The starting design was a 91-residue helical minibinder aimed at a diguanylate cyclase from Dermacoccaceae, whose sequence here may cover just one domain. The binder had no convincing resting place on the target, so none of its contacts could be relied on. All structures and binding effects described here were predicted by computer, not measured.

Target: MTNLHTKTAARPLEELETSVLFDVASQAATELGGTYIWLEDHACDVQEAHRWRDADSQLQLERRALHPDDRTSVIAAVRRWGSERRRLDEQHGLR

Starting design: SIEELAKKFIEVIRRGEVTEEEFEELKREIKESGYDPDELLKIILRLAEEEGYSLINVLIIASAFGIVPKDPSLLPPSLYGVARAIQRAAQ

Predicted starting complex, target first:
């Protein structure tokens, strides 16, 4: 029997269990990282590509530094990374 | 049809578990279908999004059933990095 974990939590972040909240943050970071990789691969010049690569590198550092039990920091990360991804998708005409 | 196959996959996701027999049978059906994995994924991800599933997790699970993206640029940009990783792992 193989368990498949695919549901996105619909409740307010503050109400999520700590482990679920951390998974939400991990997913948000992965999504933002995906946008950065796309932007790097489609950059119009080398300097733009380097900026997106550097942004992804900084994201991964922030991700690694995140403490799962620090709910305040995790919630802030979910919000910040989600907002940044949505802003970039809108700015660059992405979906 | 490709739509029926996508719905069959989504039903597995909705249930949240699969037996080894069901897994191997669906994987075989997908392989024998001959459908373009990019077209199948397009429908799967649409259905998954409509039901509120994590698209990243759905994409990873789909790869386990042999549905590997051929052209990551056809996917939403936020999935691009994951799709490329899946594609490389299948090489």

Each mutant was made from the working design, the best so far, and compared with it.

## V18I/I56E

The first mutant, V18I/I56E, reduced predicted binding. It enlarged a hydrophobic loop residue and put a negative charge in the binder's fourth helix. Neither design docked convincingly, so contacts could not explain the drop.

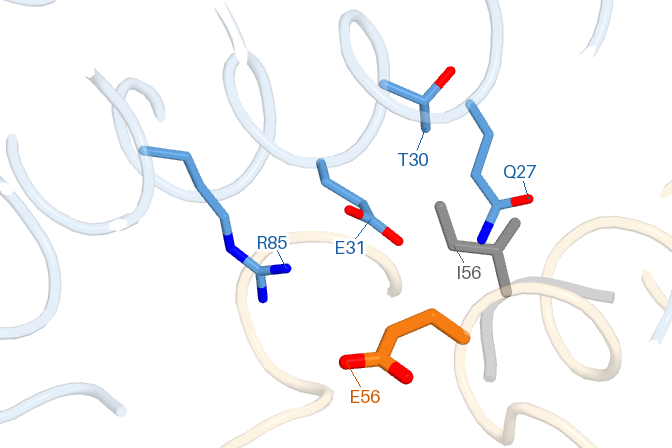
I56E near target Q27, T30, E31 and R85, with the old side chain gray, the new one orange and target residues blue. Throughout, dashed lines are the polar contacts of just the one model drawn; the text goes by what most predictions agree on, which may be fewer bonds.

## Y80W/V82S

Predicted binding was also reduced with Y80W/V82S. These fifth-helix swaps brought in a larger aromatic ring and a small polar side chain. Placement stayed uncertain, and neither could be singled out.

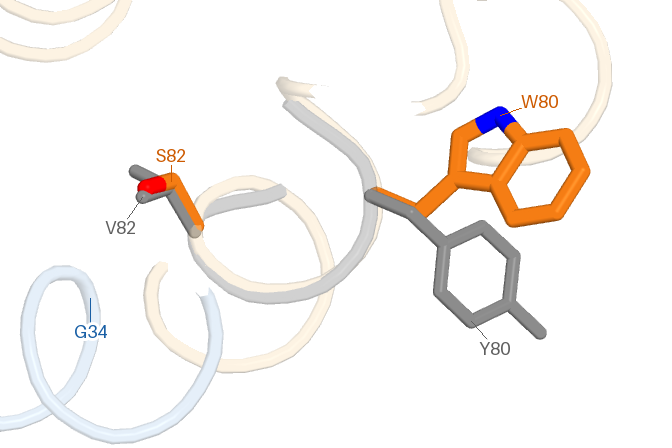
Y80W/V82S near target G34, with the old binder laid onto the new pose.

## S78E

Swapping in glutamate with S78E reduced predicted binding. The fifth helix gained a longer, charged side chain, but there was no dependable interface to show why that hurt.

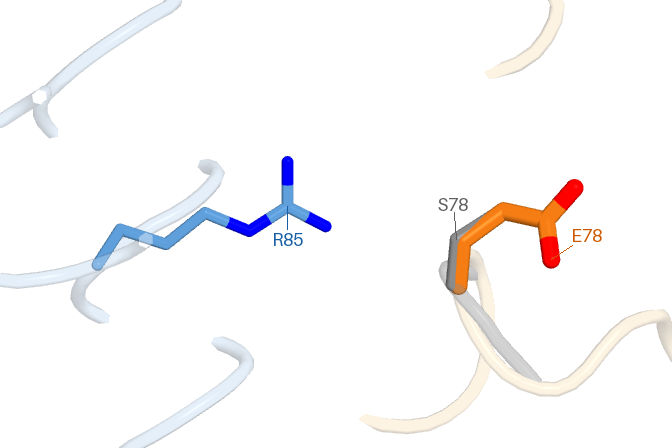
S78E near target R85, with the old binder laid onto the new pose.

## G16D/I56F

For G16D/I56F, predicted binding was reduced. A flexible loop glycine became acidic and a fourth-helix isoleucine became aromatic. The binder remained unsettled, leaving the cause open.

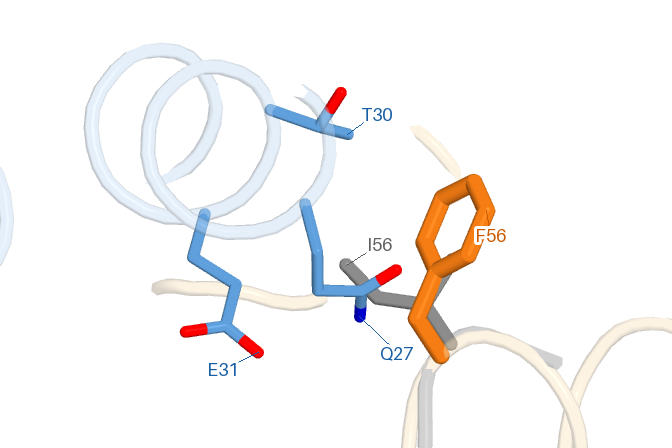
I56F beside target Q27, T30 and E31.

## Y80I

Y80I reduced predicted binding. Isoleucine lacks tyrosine's ring and hydroxyl, though without a trustworthy pose the loss could not be tied to either.

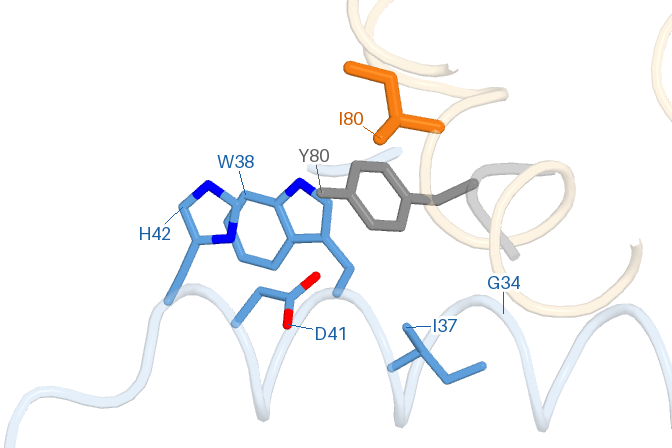
Y80I with target G34, I37, W38, D41 and H42.

## P77L

With P77L, predicted binding was reduced. Leucine removed proline's backbone constraint near the start of the fifth helix. Again, no reliable contacts emerged to explain the result.

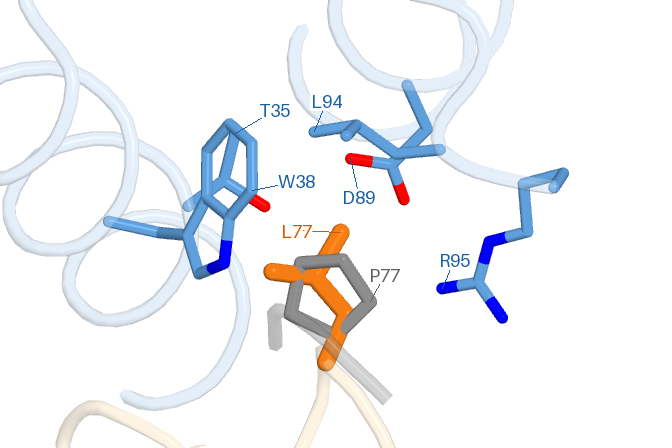
P77L among target T35, W38, D89, L94 and R95.

## Y80M

The Y80M mutant showed reduced predicted binding. Flexible methionine, like branched isoleucine, fell short of tyrosine, for reasons the uncertain docking left hidden. The starting sequence remained the working design.

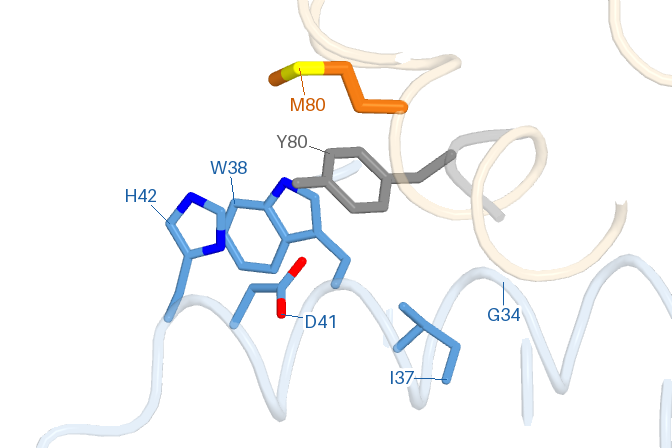
Y80M alongside target G34, I37, W38, D41 and H42.

## P76Y

P76Y greatly improved predicted binding. The previously unplaced binder now took a well-defined pose, with Y76, in the loop before the fifth helix, resting against target R95. An aromatic ring suits arginine's long chain and flat, charged tip, and that pairing may have anchored the binder. Removing proline may also have freed the loop.

Elsewhere, binder P77, S78, Y80 and R84 lay along a target helix, which binder I56 also touched. This mutant became the working design.

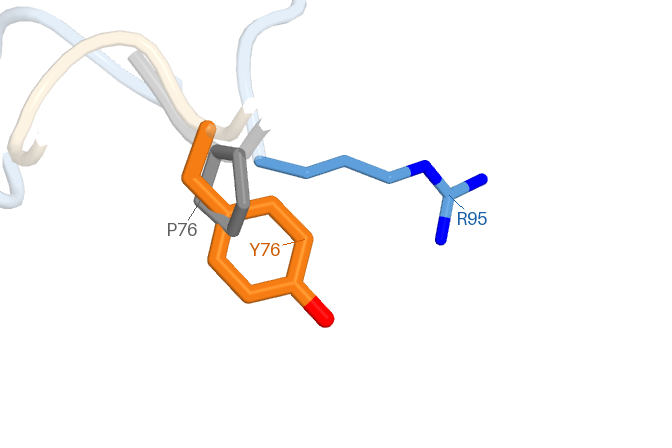
P76Y next to target R95.

## S78Y

S78Y sharply reduced predicted binding. Binder S78 had sat against target E31, and with tyrosine there the pose became unreliable. Together with the earlier glutamate result, this suggested little room for a large side chain.

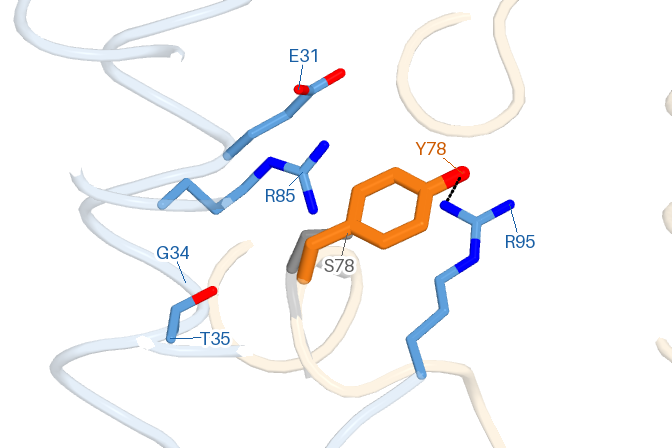
S78Y with target E31, G34, T35, R85 and R95.

## I56Y

Predicted binding was greatly reduced by I56Y. The binder's isoleucine had packed against target T30, whereas the tyrosine mutant had no settled placement. A compact, branched side chain probably fitted this helical surface better than a long ring with a polar tip.

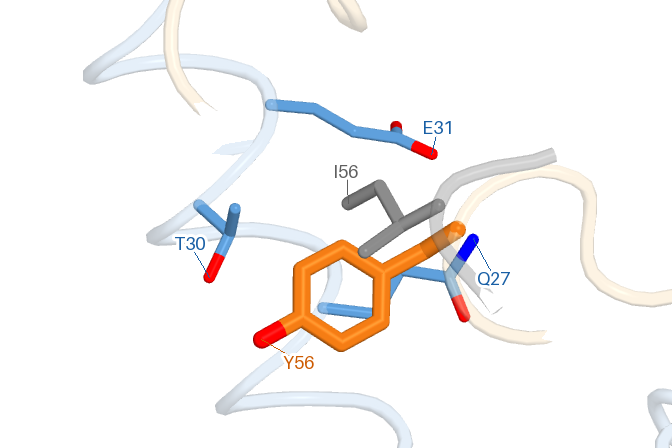
I56Y facing target Q27, T30 and E31.

## P77I

With P77I, predicted binding was heavily reduced. Binder P77 had nestled against target W38 and L94, and the swap left the docking in doubt. Since leucine had also fared worse, hydrophobicity alone seemed insufficient. Proline's ring often packs well against tryptophan, and its rigidity may have helped start the helix.

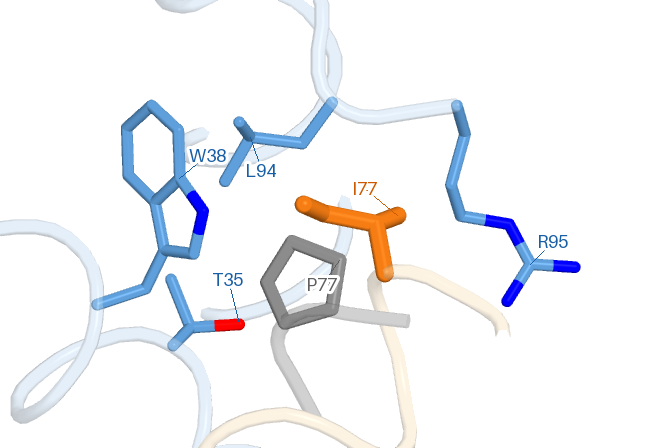
P77I near target T35, W38, L94 and R95.

## I56M/F65L

The fourth-helix pair I56M/F65L greatly reduced predicted binding. Binder M56 still met target T30, while L65 gave up the faint touch F65 had made with target M1. Such modest contact changes did not explain so large a drop, and either swap could have been responsible.

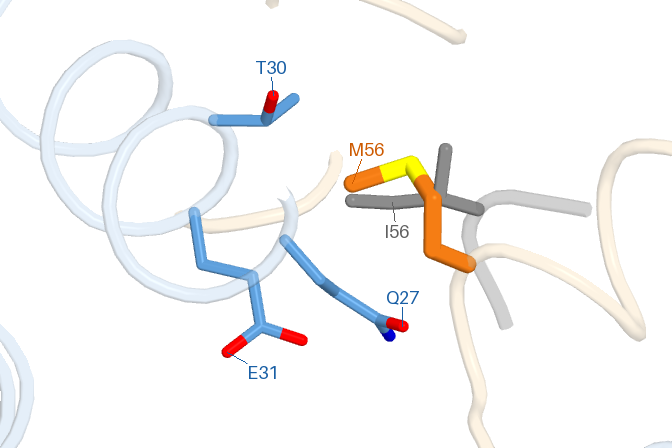
I56M by target Q27, T30 and E31.

## I13V/R84F

I13V/R84F reduced predicted binding. In the binder's first helix, V13 grazed target L4 as isoleucine had, and also brushed T6. In the fifth, R84 had formed a salt bridge with target D41, but uncharged F84 found no lasting partner. Binder I56 gained contact with target Q27. Losing the charge pair was a plausible cause, though the swaps were not tested separately.

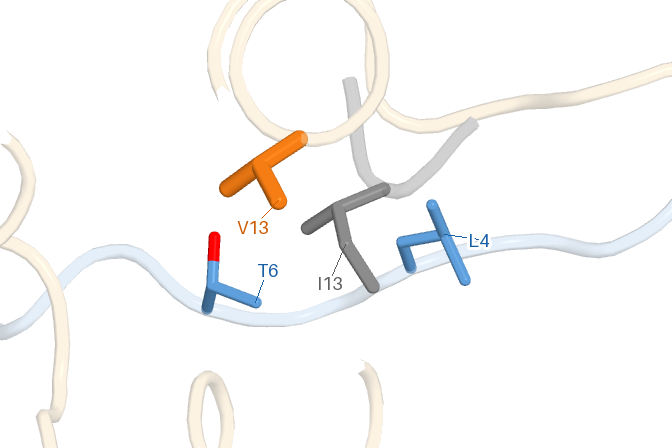
I13V close to target L4 and T6.

## E17Q/R84K

E17Q/R84K improved predicted binding. The binder's loop residue E17 had only skimmed target M1, while neutral Q17 packed against it, perhaps sitting more easily beside a hydrophobic side chain. K84 kept the positive charge and the salt bridge to target D41. The credit could not be divided, and both swaps joined P76Y in the working design.

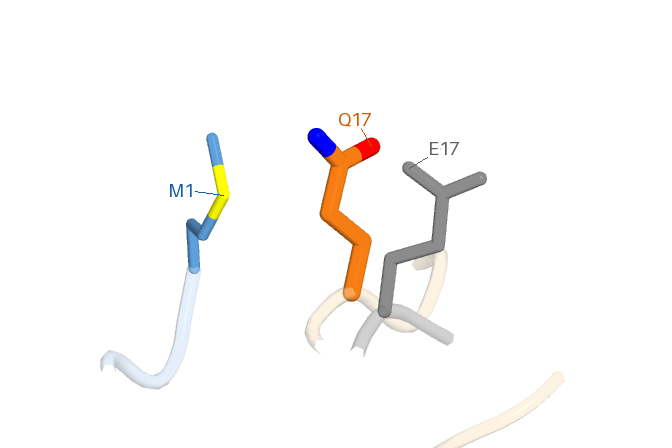
E17Q beside target M1.

## S54N/I56A

Predicted binding was steeply reduced with S54N/I56A. In the loop before the fourth helix, binder S54 had hydrogen-bonded to target Q27, while I56 had packed against target T30 and E31. The mutant no longer docked convincingly. Asparagine changes the reach of a hydrogen bond and alanine offers little packing surface, so either could have loosened this patch.

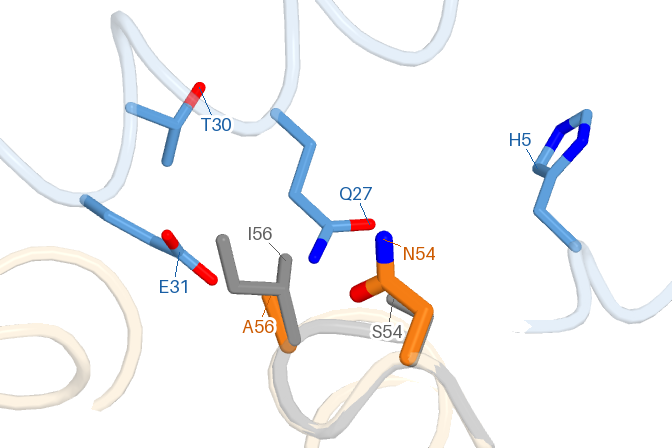
S54N/I56A with target H5, Q27, T30 and E31, the mutant laid onto the earlier design's pose.

## Y80R

Y80R greatly reduced predicted binding. Binder Y80 had lain across target I37, W38, D41 and H42 and hydrogen-bonded to D41. Arginine could in principle pair with that aspartate, yet the mutant had no dependable pose. Tyrosine's particular combination of a flat ring and a hydroxyl probably mattered, as no other residue tried here reproduced it.

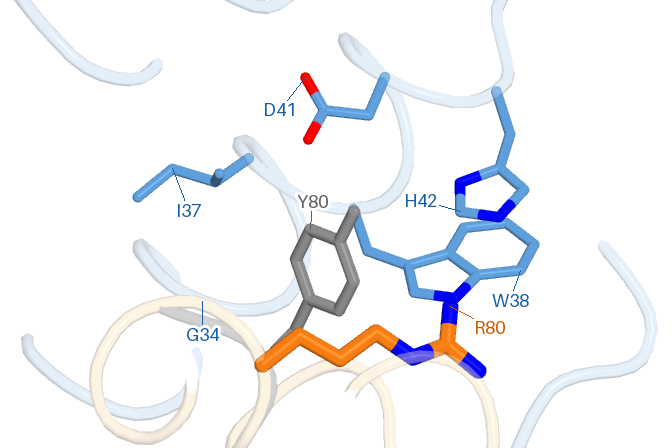
Y80R with target G34, I37, W38, D41 and H42, the mutant laid onto the earlier design's pose.

## I13G/S54G

The double swap I13G/S54G reduced predicted binding. Binder G13 formed a backbone hydrogen bond with target L4, which isoleucine had only brushed, but G54 lacked serine's hydroxyl and kept just a faint touch with target Q27.

The target's N-terminal tail also changed partners. Binder F23 and F65 met target T2, and binder I61 met target N3, while binder Q17 stopped packing on target M1. The lost hydrogen bond, or glycine's tendency to destabilize helices, may have outweighed the new contacts.

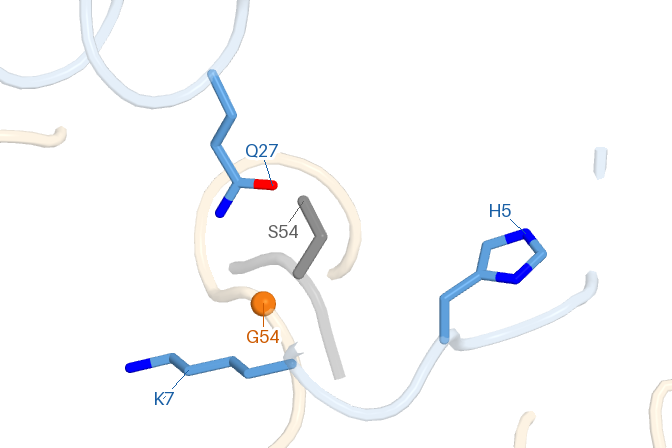
S54G near target H5, K7 and Q27.

## G81N

G81N greatly improved predicted binding. In the binder's fifth helix, G81 had hardly reached target G34 and I37, whereas N81 packed against both. Glycine facing glycine can leave a gap, which asparagine seemed to fill.

Other contacts shifted too. Binder T19 met target M1, binder I56 packed against target Q27, and binder N57 hydrogen-bonded to Q27, although binder Y80 lost contact with target H42. This suggested a better seating of the whole binder. G81N was kept.

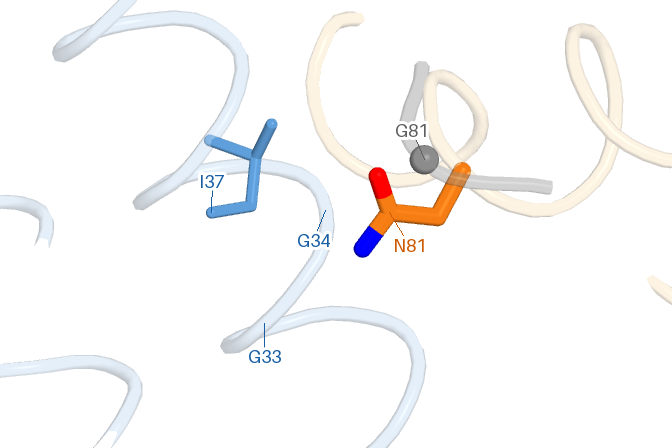
G81N against target G33, G34 and I37.

## What the target wants

The best design carried E17Q/P76Y/G81N/R84K, with a confidently modelled interface and far better predicted binding than the start.

Final design: SIEELAKKFIEVIRRGQVTEEEFEELKREIKESGYDPDELLKIILRLAEEEGYSLINVLIIASAFGIVPKDPSLLYPSLYNVAKAIQRAAQ

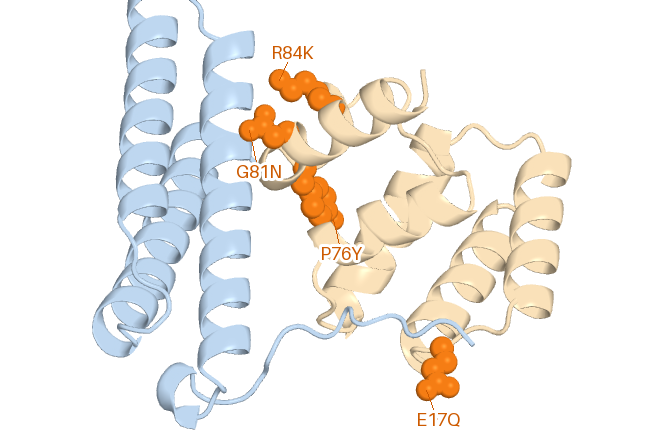
The whole final complex, with the target pale blue, the binder pale orange and side chains that differ from the start as orange spheres.

The predictions favor a binder that covers the target helix around T30 to D41 while holding the target's N-terminal tail and C-terminal end. At that C-terminal end, they favor tyrosine at binder position 76 against target R95, which also formed a salt bridge with binder E49. Next door, rigid P77 suited target W38 and L94.

Along the binder's fifth helix, the preferred residues were a small serine at 78 against target E31, tyrosine at 80 for packing and its hydrogen bond to target D41, and asparagine at 81 over target G34 and I37. A positive charge at 84 paired with D41 as well. Around the start of the fourth helix, polar S54 and N57 hydrogen-bonded to target Q27, while branched I56 packed on target Q27, T30 and E31.

The tail was held partly through backbone hydrogen bonds, joining binder G16, V18, G52 and S54 to target L4, T2, T8 and T6, respectively. Binder Q17 and T19 covered target M1, while binder I13, Y53, V58 and I61 added mostly hydrophobic packing further along. Many of these positions were never varied, so their ideal side chains remain unknown.

The predictions argue against bulk at binder position 78, an aromatic ring at 56, and replacing P77 or Y80. More tentatively, because those swaps came in pairs, they discourage shrinking I56, losing the hydroxyl at 54 or removing the charge at 84.